Target, a MarR family winged helix-turn-helix transcriptional regulator from Kocuria: MFVDLLLTAAREFHVCQGEDPGIIELTATETNVMRFLDSHPGATPSEAAAATGLRRSNLSAALRALEHKGLVERAGDDRDRRSVRLHPTPLAQTNLARLHALWRRALEEALEGDRSGLDEAVDLLARLEAGRARARTRSAGAP

Starting nanobody, numbered sequentially rather than by an antibody scheme: QVQLVESGGGLVQPGRSLRLSCAASGYTGTFAYMAWYRQAPGKQRELVASIYYTGYTEYADSVKGRFTISRDNGKNTVYLQMNSLKPEDTAVYYCNVQALEYWGQGTQVTVSS

This is the structural model for those sequences.
Amino acid sequence: MFVDLLLTAAREFHVCQGEDPGIIELTATETNVMRFLDSHPGATPSEAAAATGLRRSNLSAALRALEHKGLVERAGDDRDRRSVRLHPTPLAQTNLARLHALWRRALEEALEGDRSGLDEAVDLLARLEAGRARARTRSAGAP
Amino acid sequence: QVQLVESGGGLVQPGRSLRLSCAASGYTGTFAYMAWYRQAPGKQRELVASIYYTGYTEYADSVKGRFTISRDNGKNTVYLQMNSLKPEDTAVYYCNVQALEYWGQGTQVTVSS
Repeated sequence: MFVDLLLTAAREFHVCQGEDPGIIELTATETNVMRFLDSHPGATPSEAAAATGLRRSNLSAALRALEHKGLVERAGDDRDRRSVRLHPTPLAQTNLARLHALWRRALEEALEGDRSGLDEAVDLLARLEAGRARARTRSAGAP
Repeated sequence: QVQLVESGGGLVQPGRSLRLSCAASGYTGTFAYMAWYRQAPGKQRELVASIYYTGYTEYADSVKGRFTISRDNGKNTVYLQMNSLKPEDTAVYYCNVQALEYWGQGTQVTVSS
């Protein structure tokens, strides 16, 4: 029950992007890449692929789409012309701010202004995230 | 970029106390998860204590009753009060925020006669 509700809620907040024509919509894959780059500006495509778990072909497609949308730009590395560094654009930062505002509004509307239990839910989700992260670290480190 | 700075480590005798601090910079929000981990020589890094957004805490069994984790949300700072220190507590202590995403450089705690 709980995991099904979590996945359903995540889908609902993802699809609500279409409610604001000023938001540049992202696929789930593009969102994953953009979240990584926001935290790691200047990352290489190899680093982004490793962090997101994407195959190189899928990452390349996502990066082309993000560049076309004006959300990511590539910069060369002066020391190695084959190296590329990936940067979120100012438009990406603006788009993220719009998404956060939309999500806050959608959340408040869904709760009808009653925020009781929300802080405890944040705790629960943070516990789940930390527990899953520890599990992944143990699996990746096993010989 | 988020940077974490630990302080408060050192060499102390068994039974004594230390207080560790970790200040975060480069982040404008409030972290939902802050934690202390430790790693002794030859061992895997282990969770010592966690503190959450509401102030809910969790402790490893080996430190429960002796260690207290706390946070100051206004300063994005997490603390670890370590009382009744034992030689088994000797380790490098690491601050962690955001579910293993951001780590400090670590501070050495040595408990020895």

The site combined two parts of the target: a helical stretch from D119 to R134, where charged side chains surrounded A126 and A130, and a patch around S39, H40, E47 and A51. The nanobody's CDR2 lay along target D119 to R127, while its Y33, Y37 and CDR3 reached the far end of that stretch. All structures and binding effects described here were computed rather than measured. Each mutant was compared with the parent, the best design up to that point.

Y33W/T54Y/Y102Q was predicted to bind far worse, and yielded no reliable pose. In the parent, Y33 hydrogen-bonded to target R134, T54 fitted against target D119 and hydrogen-bonded to D123, and Y102 only grazed target S39. Larger rings at 33 and 54 may have crowded the helix.

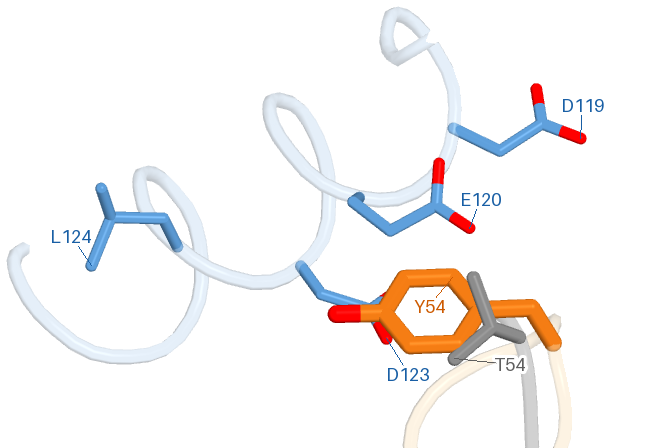
T54Y laid onto the parent's pose near target D119, E120, D123 and L124, with the old side chain gray, the new one orange and target residues blue. Here and below, any dashes link polar atoms that lie close in one sampled model; some don't hold up in repeat predictions, and the text doesn't count them.

Y53F/Q98N left predicted binding about the same and was not kept. F53 preserved the tyrosine's packing on target D119 and V122 and its backbone hydrogen bond to D123, suggesting that the hydroxyl was dispensable. Neither residue at 98 made steady contact.

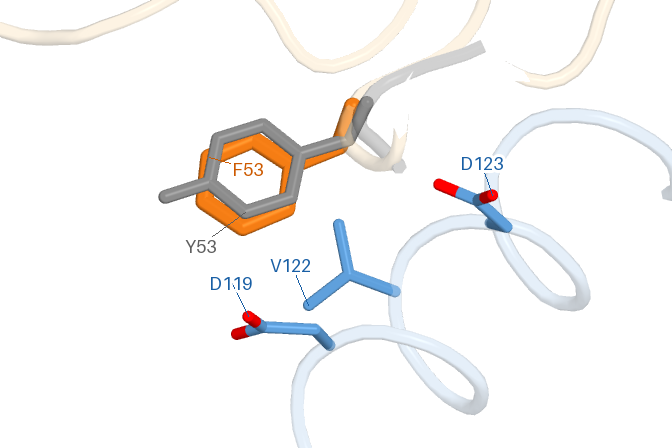
Y53F beside target D119, V122 and D123.

Y33S/Y53L/Y56Q was predicted to impair binding. L53 retained the contacts of Y53, and Q56 traded packing on target R127 for a hydrogen bond to it. The most visible loss was at 33, where serine was too short to cover target A130 or reach R134, making it the likeliest cause.

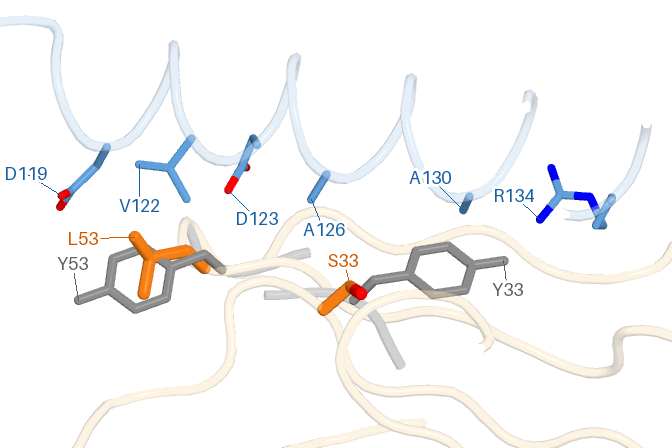
Y53L and Y33S with target D119, V122, D123, A126, A130 and R134.

Y56N/E101V was predicted to improve binding and became the parent. N56 gave up the ring's contact with target R127 and hydrogen-bonded to D123. E101 had only brushed target S39 and H40, whereas V101 packed on A51. Valine plausibly suited that small nonpolar surface and removed a negative charge near target E47, although either replacement could have supplied the gain.

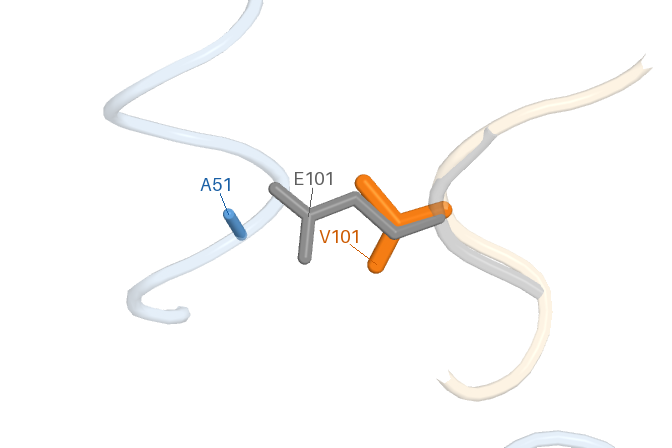
E101V near target A51, with the old binder laid onto the new pose.

With A32G/T54R, predicted binding was much worse and no convincing pose emerged. A32 had made only glancing contact with target V122 and A126, but glycine may have loosened CDR1. Arginine might seem a natural partner for target D119 and D123, yet it probably could not fit where the compact threonine sat.

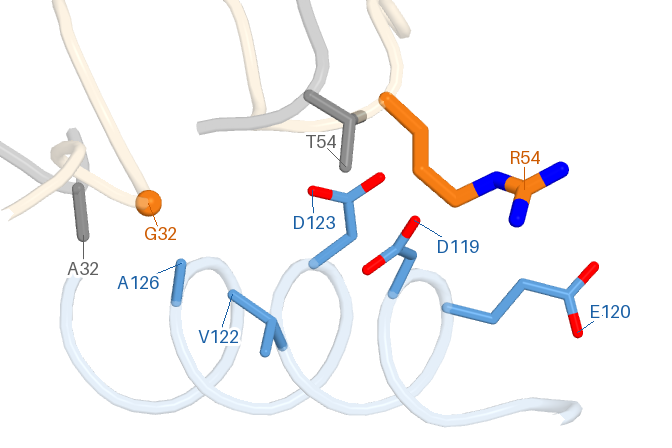
T54R and A32G with target D119, E120, V122, D123 and A126.

T28K/A32Y/Y53F was predicted to bind better, and all three replacements were carried forward. T28 had hydrogen-bonded to the backbone of target D38; K28 formed a salt bridge with that aspartate and packed on S39, keeping the backbone bond to S39. Y32 reached farther than alanine, packing on target A126 and E129 and hydrogen-bonding to E129. F53 again kept the old contacts, so the gain probably arose in CDR1. Nearby, the binder's V101 added target E47 and A50, and Y102 hydrogen-bonded to E47, while A99 slipped off A130.

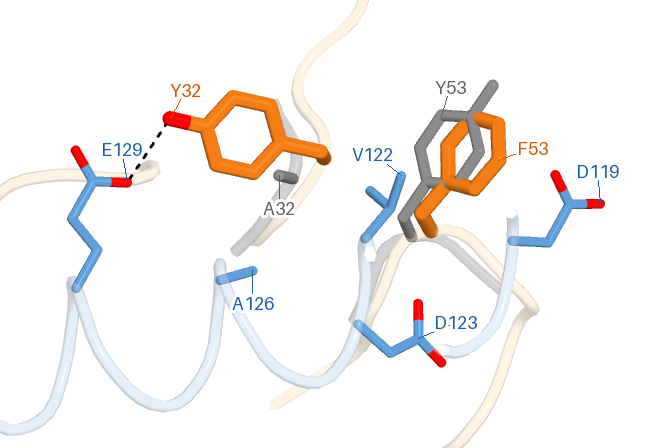
Y53F and A32Y with target D119, V122, D123, A126 and E129.

Y52V/A99G was predicted to impair binding severely, leaving no dependable pose. Y52 had stretched across target D123, A126 and R127, a span that valine could hardly cover. A99 only grazed target E129, though glycine could also have made CDR3 more flexible.

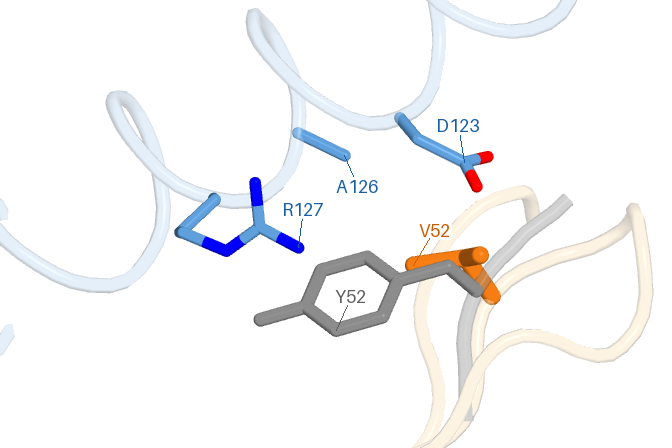
Y52V laid onto the parent's pose by target D123, A126 and R127.

For K28D/Y33E/V101R, the prediction was far worse binding, without a credible pose. Aspartate put a like charge where K28 had paired with target D38, glutamate removed the ring over target A130, and arginine brought a long, charged chain to valine's place against target E47, A50 and A51. Any of these could have been responsible.

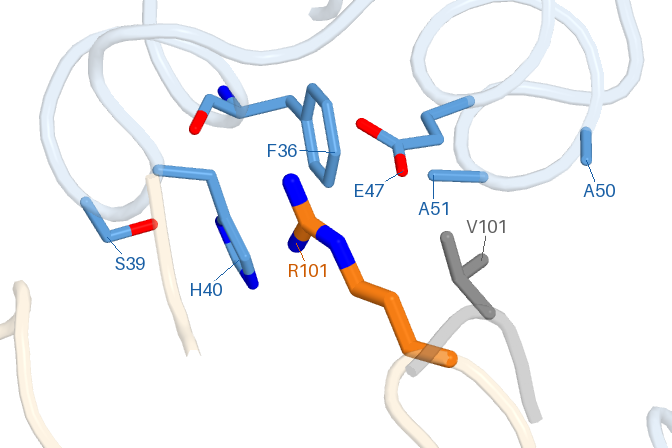
V101R laid onto the parent's pose among target F36, S39, H40, E47, A50 and A51.

G26S/Y52L/L100G was also predicted to bind much worse and could not be placed reliably. G26 had been marginal, near target S39 and P41, while L100 had packed on target A133 and R134. Glycine removed that side chain, and leucine at 52, though hydrophobic, lacked tyrosine's broad, flat face.

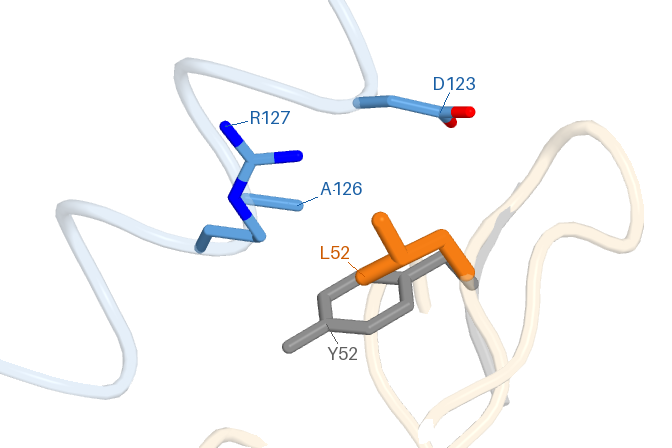
Y52L with target D123, A126 and R127.

Y52R/T54S/L100F sharply impaired predicted binding, again with no trustworthy pose. Arginine replaced the ring lying against target R127, inviting repulsion. Serine removed threonine's methyl group near target D119 and D123, and phenylalanine added bulk by A133 and R134. Their separate effects could not be resolved.

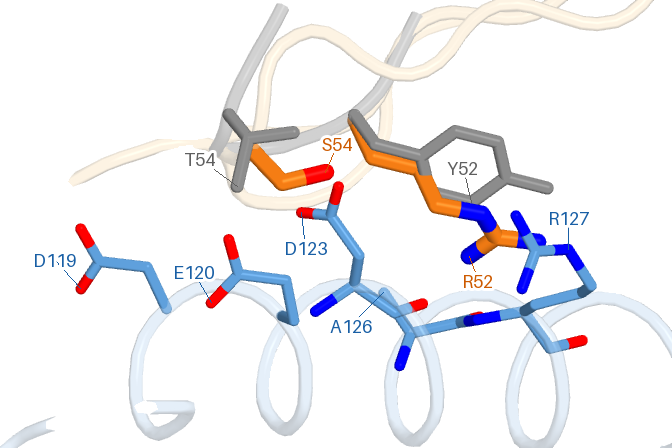
Y52R and T54S laid onto the parent's pose near target D119, E120, D123, A126 and R127.

F53N/Q98R was predicted to bind far worse, and its pose was uncertain. Tyrosine, phenylalanine and leucine at 53 had all packed on target D119 and V122, so asparagine probably offered too little nonpolar surface. Q98 had scarcely met target E129, but arginine there may have disturbed CDR3.

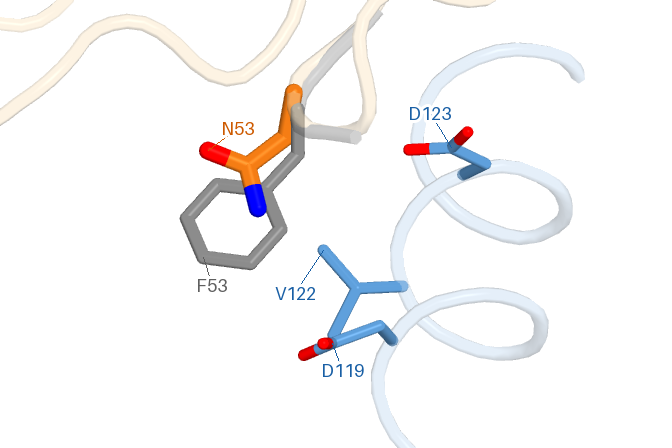
F53N beside target D119, V122 and D123.

Y27N/V101N was predicted to bind worse. N27 lost the tyrosine's packing on target S39 and H40, and N101 left target E47, A50 and A51, merely brushing H40 and E129. The binder's Q1 also lost its contacts with target P41, G42 and R85. Small polar side chains apparently held this patch poorly.

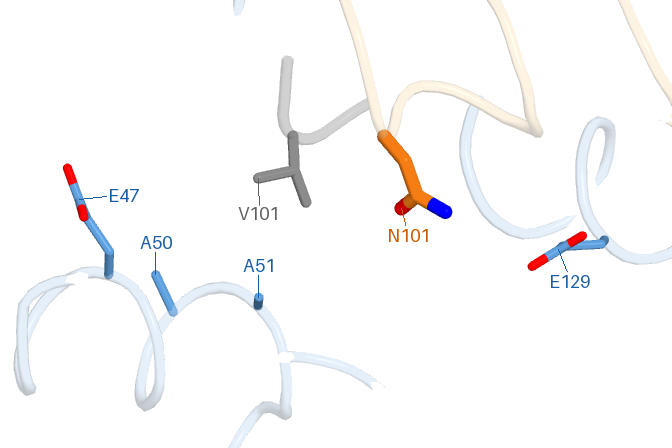
V101N with target E47, A50, A51 and E129.

F31I/Q98N was predicted to improve binding and became the new parent. Direct contacts did not explain this: neither residue at 31 steadily touched the target, and N98 grazed target E129 as Q98 had. The loops may have settled differently, since Y33 gained target A126, A99 regained A130, and L100 moved from A133 and R134 to H40. Q98N had appeared earlier without benefit, which hinted at F31I, but the parent was different then.

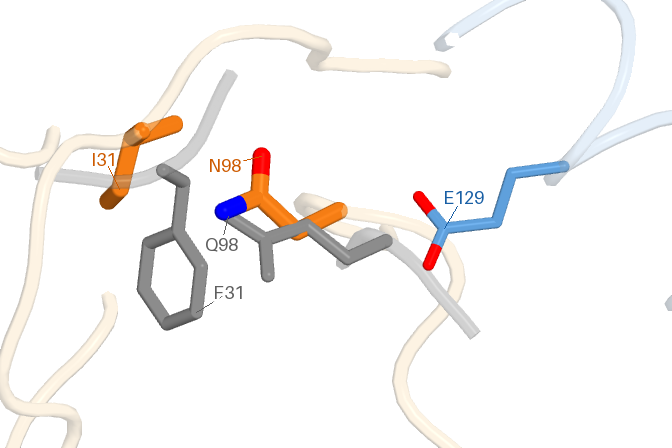
Q98N and F31I, with target E129.

Y52E/Y102L was predicted to impair binding greatly, and the nanobody adopted a different pose. E52 formed salt bridges with target R104 and R105, away from the surface Y52 had covered. L102 made no steady contact, whereas Y102 had packed on target H40 and E47 and hydrogen-bonded to E47. The new charge pairs evidently did not make up for the original interface.

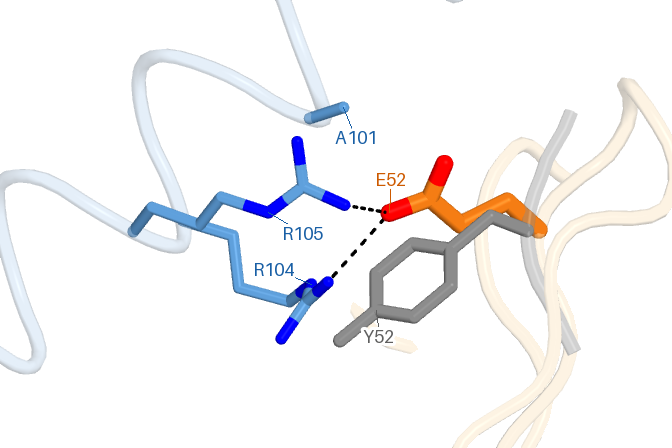
Y52E near target A101, R104 and R105, with the old binder laid onto the new pose.

V101I/Y102F made little difference to predicted binding, so the parent stayed. I101 covered target A50 and A51 as valine had and also touched E47. F102 lost the hydrogen bond to E47 but kept the ring's packing and added target F36. Either the hydroxyl mattered little or extra packing offset its loss.

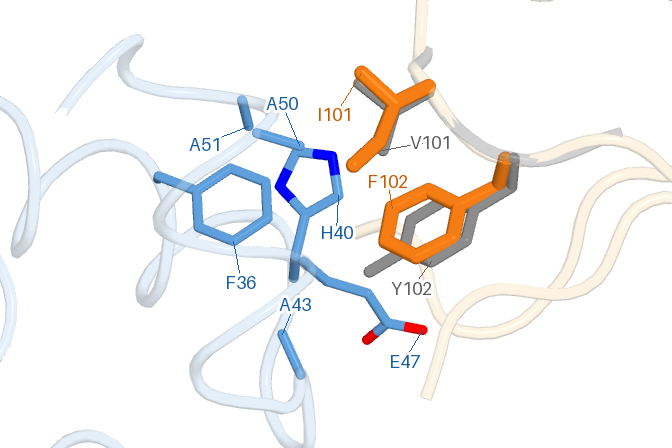
Y102F and V101I with target F36, H40, A43, E47, A50 and A51.

Predicted binding was worse for Y27M/T54S. M27 only skimmed target S39, where tyrosine had packed on S39 and H40, and the neighboring K28 lost its hold on target S39 and P41. S54 preserved the hydrogen bonds to target D123 but no longer packed on D119 or D123. Both replacements reduced packing, and both may have contributed.

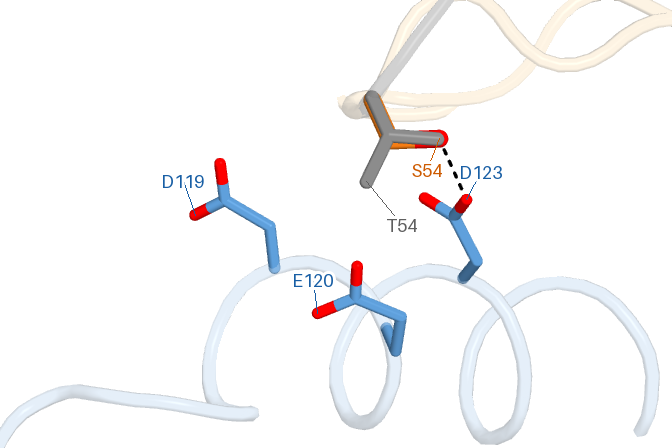
T54S beside target D119, E120 and D123.

L100P/Y102H was predicted to bind much worse. P100 packed on target F36 instead of H40, while H102 packed on and hydrogen-bonded to H40 but lost E47. In CDR1, Y27 came away from target S39 and H40, and K28 lost its backbone bond to S39. Proline's rigid backbone may have reshaped CDR3 and displaced the adjacent loop.

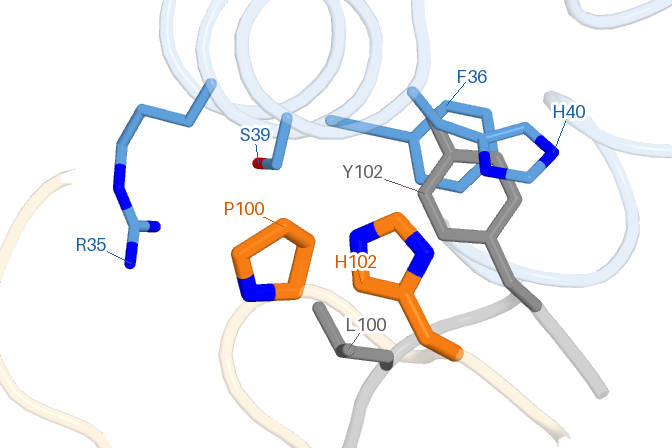
Y102H and L100P near target R35, F36, S39 and H40, with the old binder laid onto the new pose.

The best design overall carried T28K/F31I/A32Y/Y53F/Y56N/Q98N/E101V. It was predicted to bind far better than the starting nanobody, with a confidently modelled interface.

Final sequence: QVQLVESGGGLVQPGRSLRLSCAASGYKGTIYYMAWYRQAPGKQRELVASIYFTGNTEYADSVKGRFTISRDNGKNTVYLQMNSLKPEDTAVYYCNVNALVYWGQGTQVTVSS

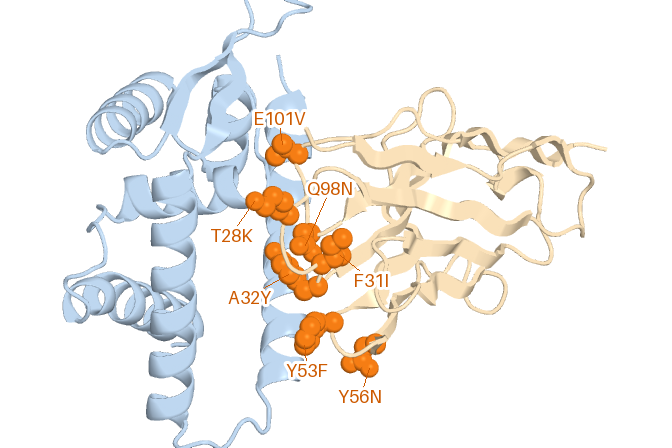
The final complex, with the target pale blue, the binder pale orange and side chains that differ from the start shown as orange spheres.

Because replacements were always tested in groups, the preferences at single positions remain inferences. Along the target's D119 to R134 helix, the predictions favored tyrosines at binder positions 32, 33 and 52, lying over V122, A126, R127 and A130, and an aromatic ring at 53 against D119 and V122. Compact polar residues, T54 and N56, suited target D123. The binder's E58 paired with target R127 and its Y37 hydrogen-bonded to R134, though neither was varied.

On the other patch, the predictions favored Y27 and K28 against target S39 to P41, leucine at 100 by H40, valine or isoleucine at 101 over A50 and A51, and tyrosine or phenylalanine at 102 against H40 and E47. They argued against replacing Y33 or Y52, enlarging or trimming T54, losing the ring at 27, placing polar residues at 53 or 101, and introducing glycine or proline at 100. Although this surface was rich in charge, the designs predicted to bind best relied largely on close-fitting rings and small side chains, supported by well-placed hydrogen bonds.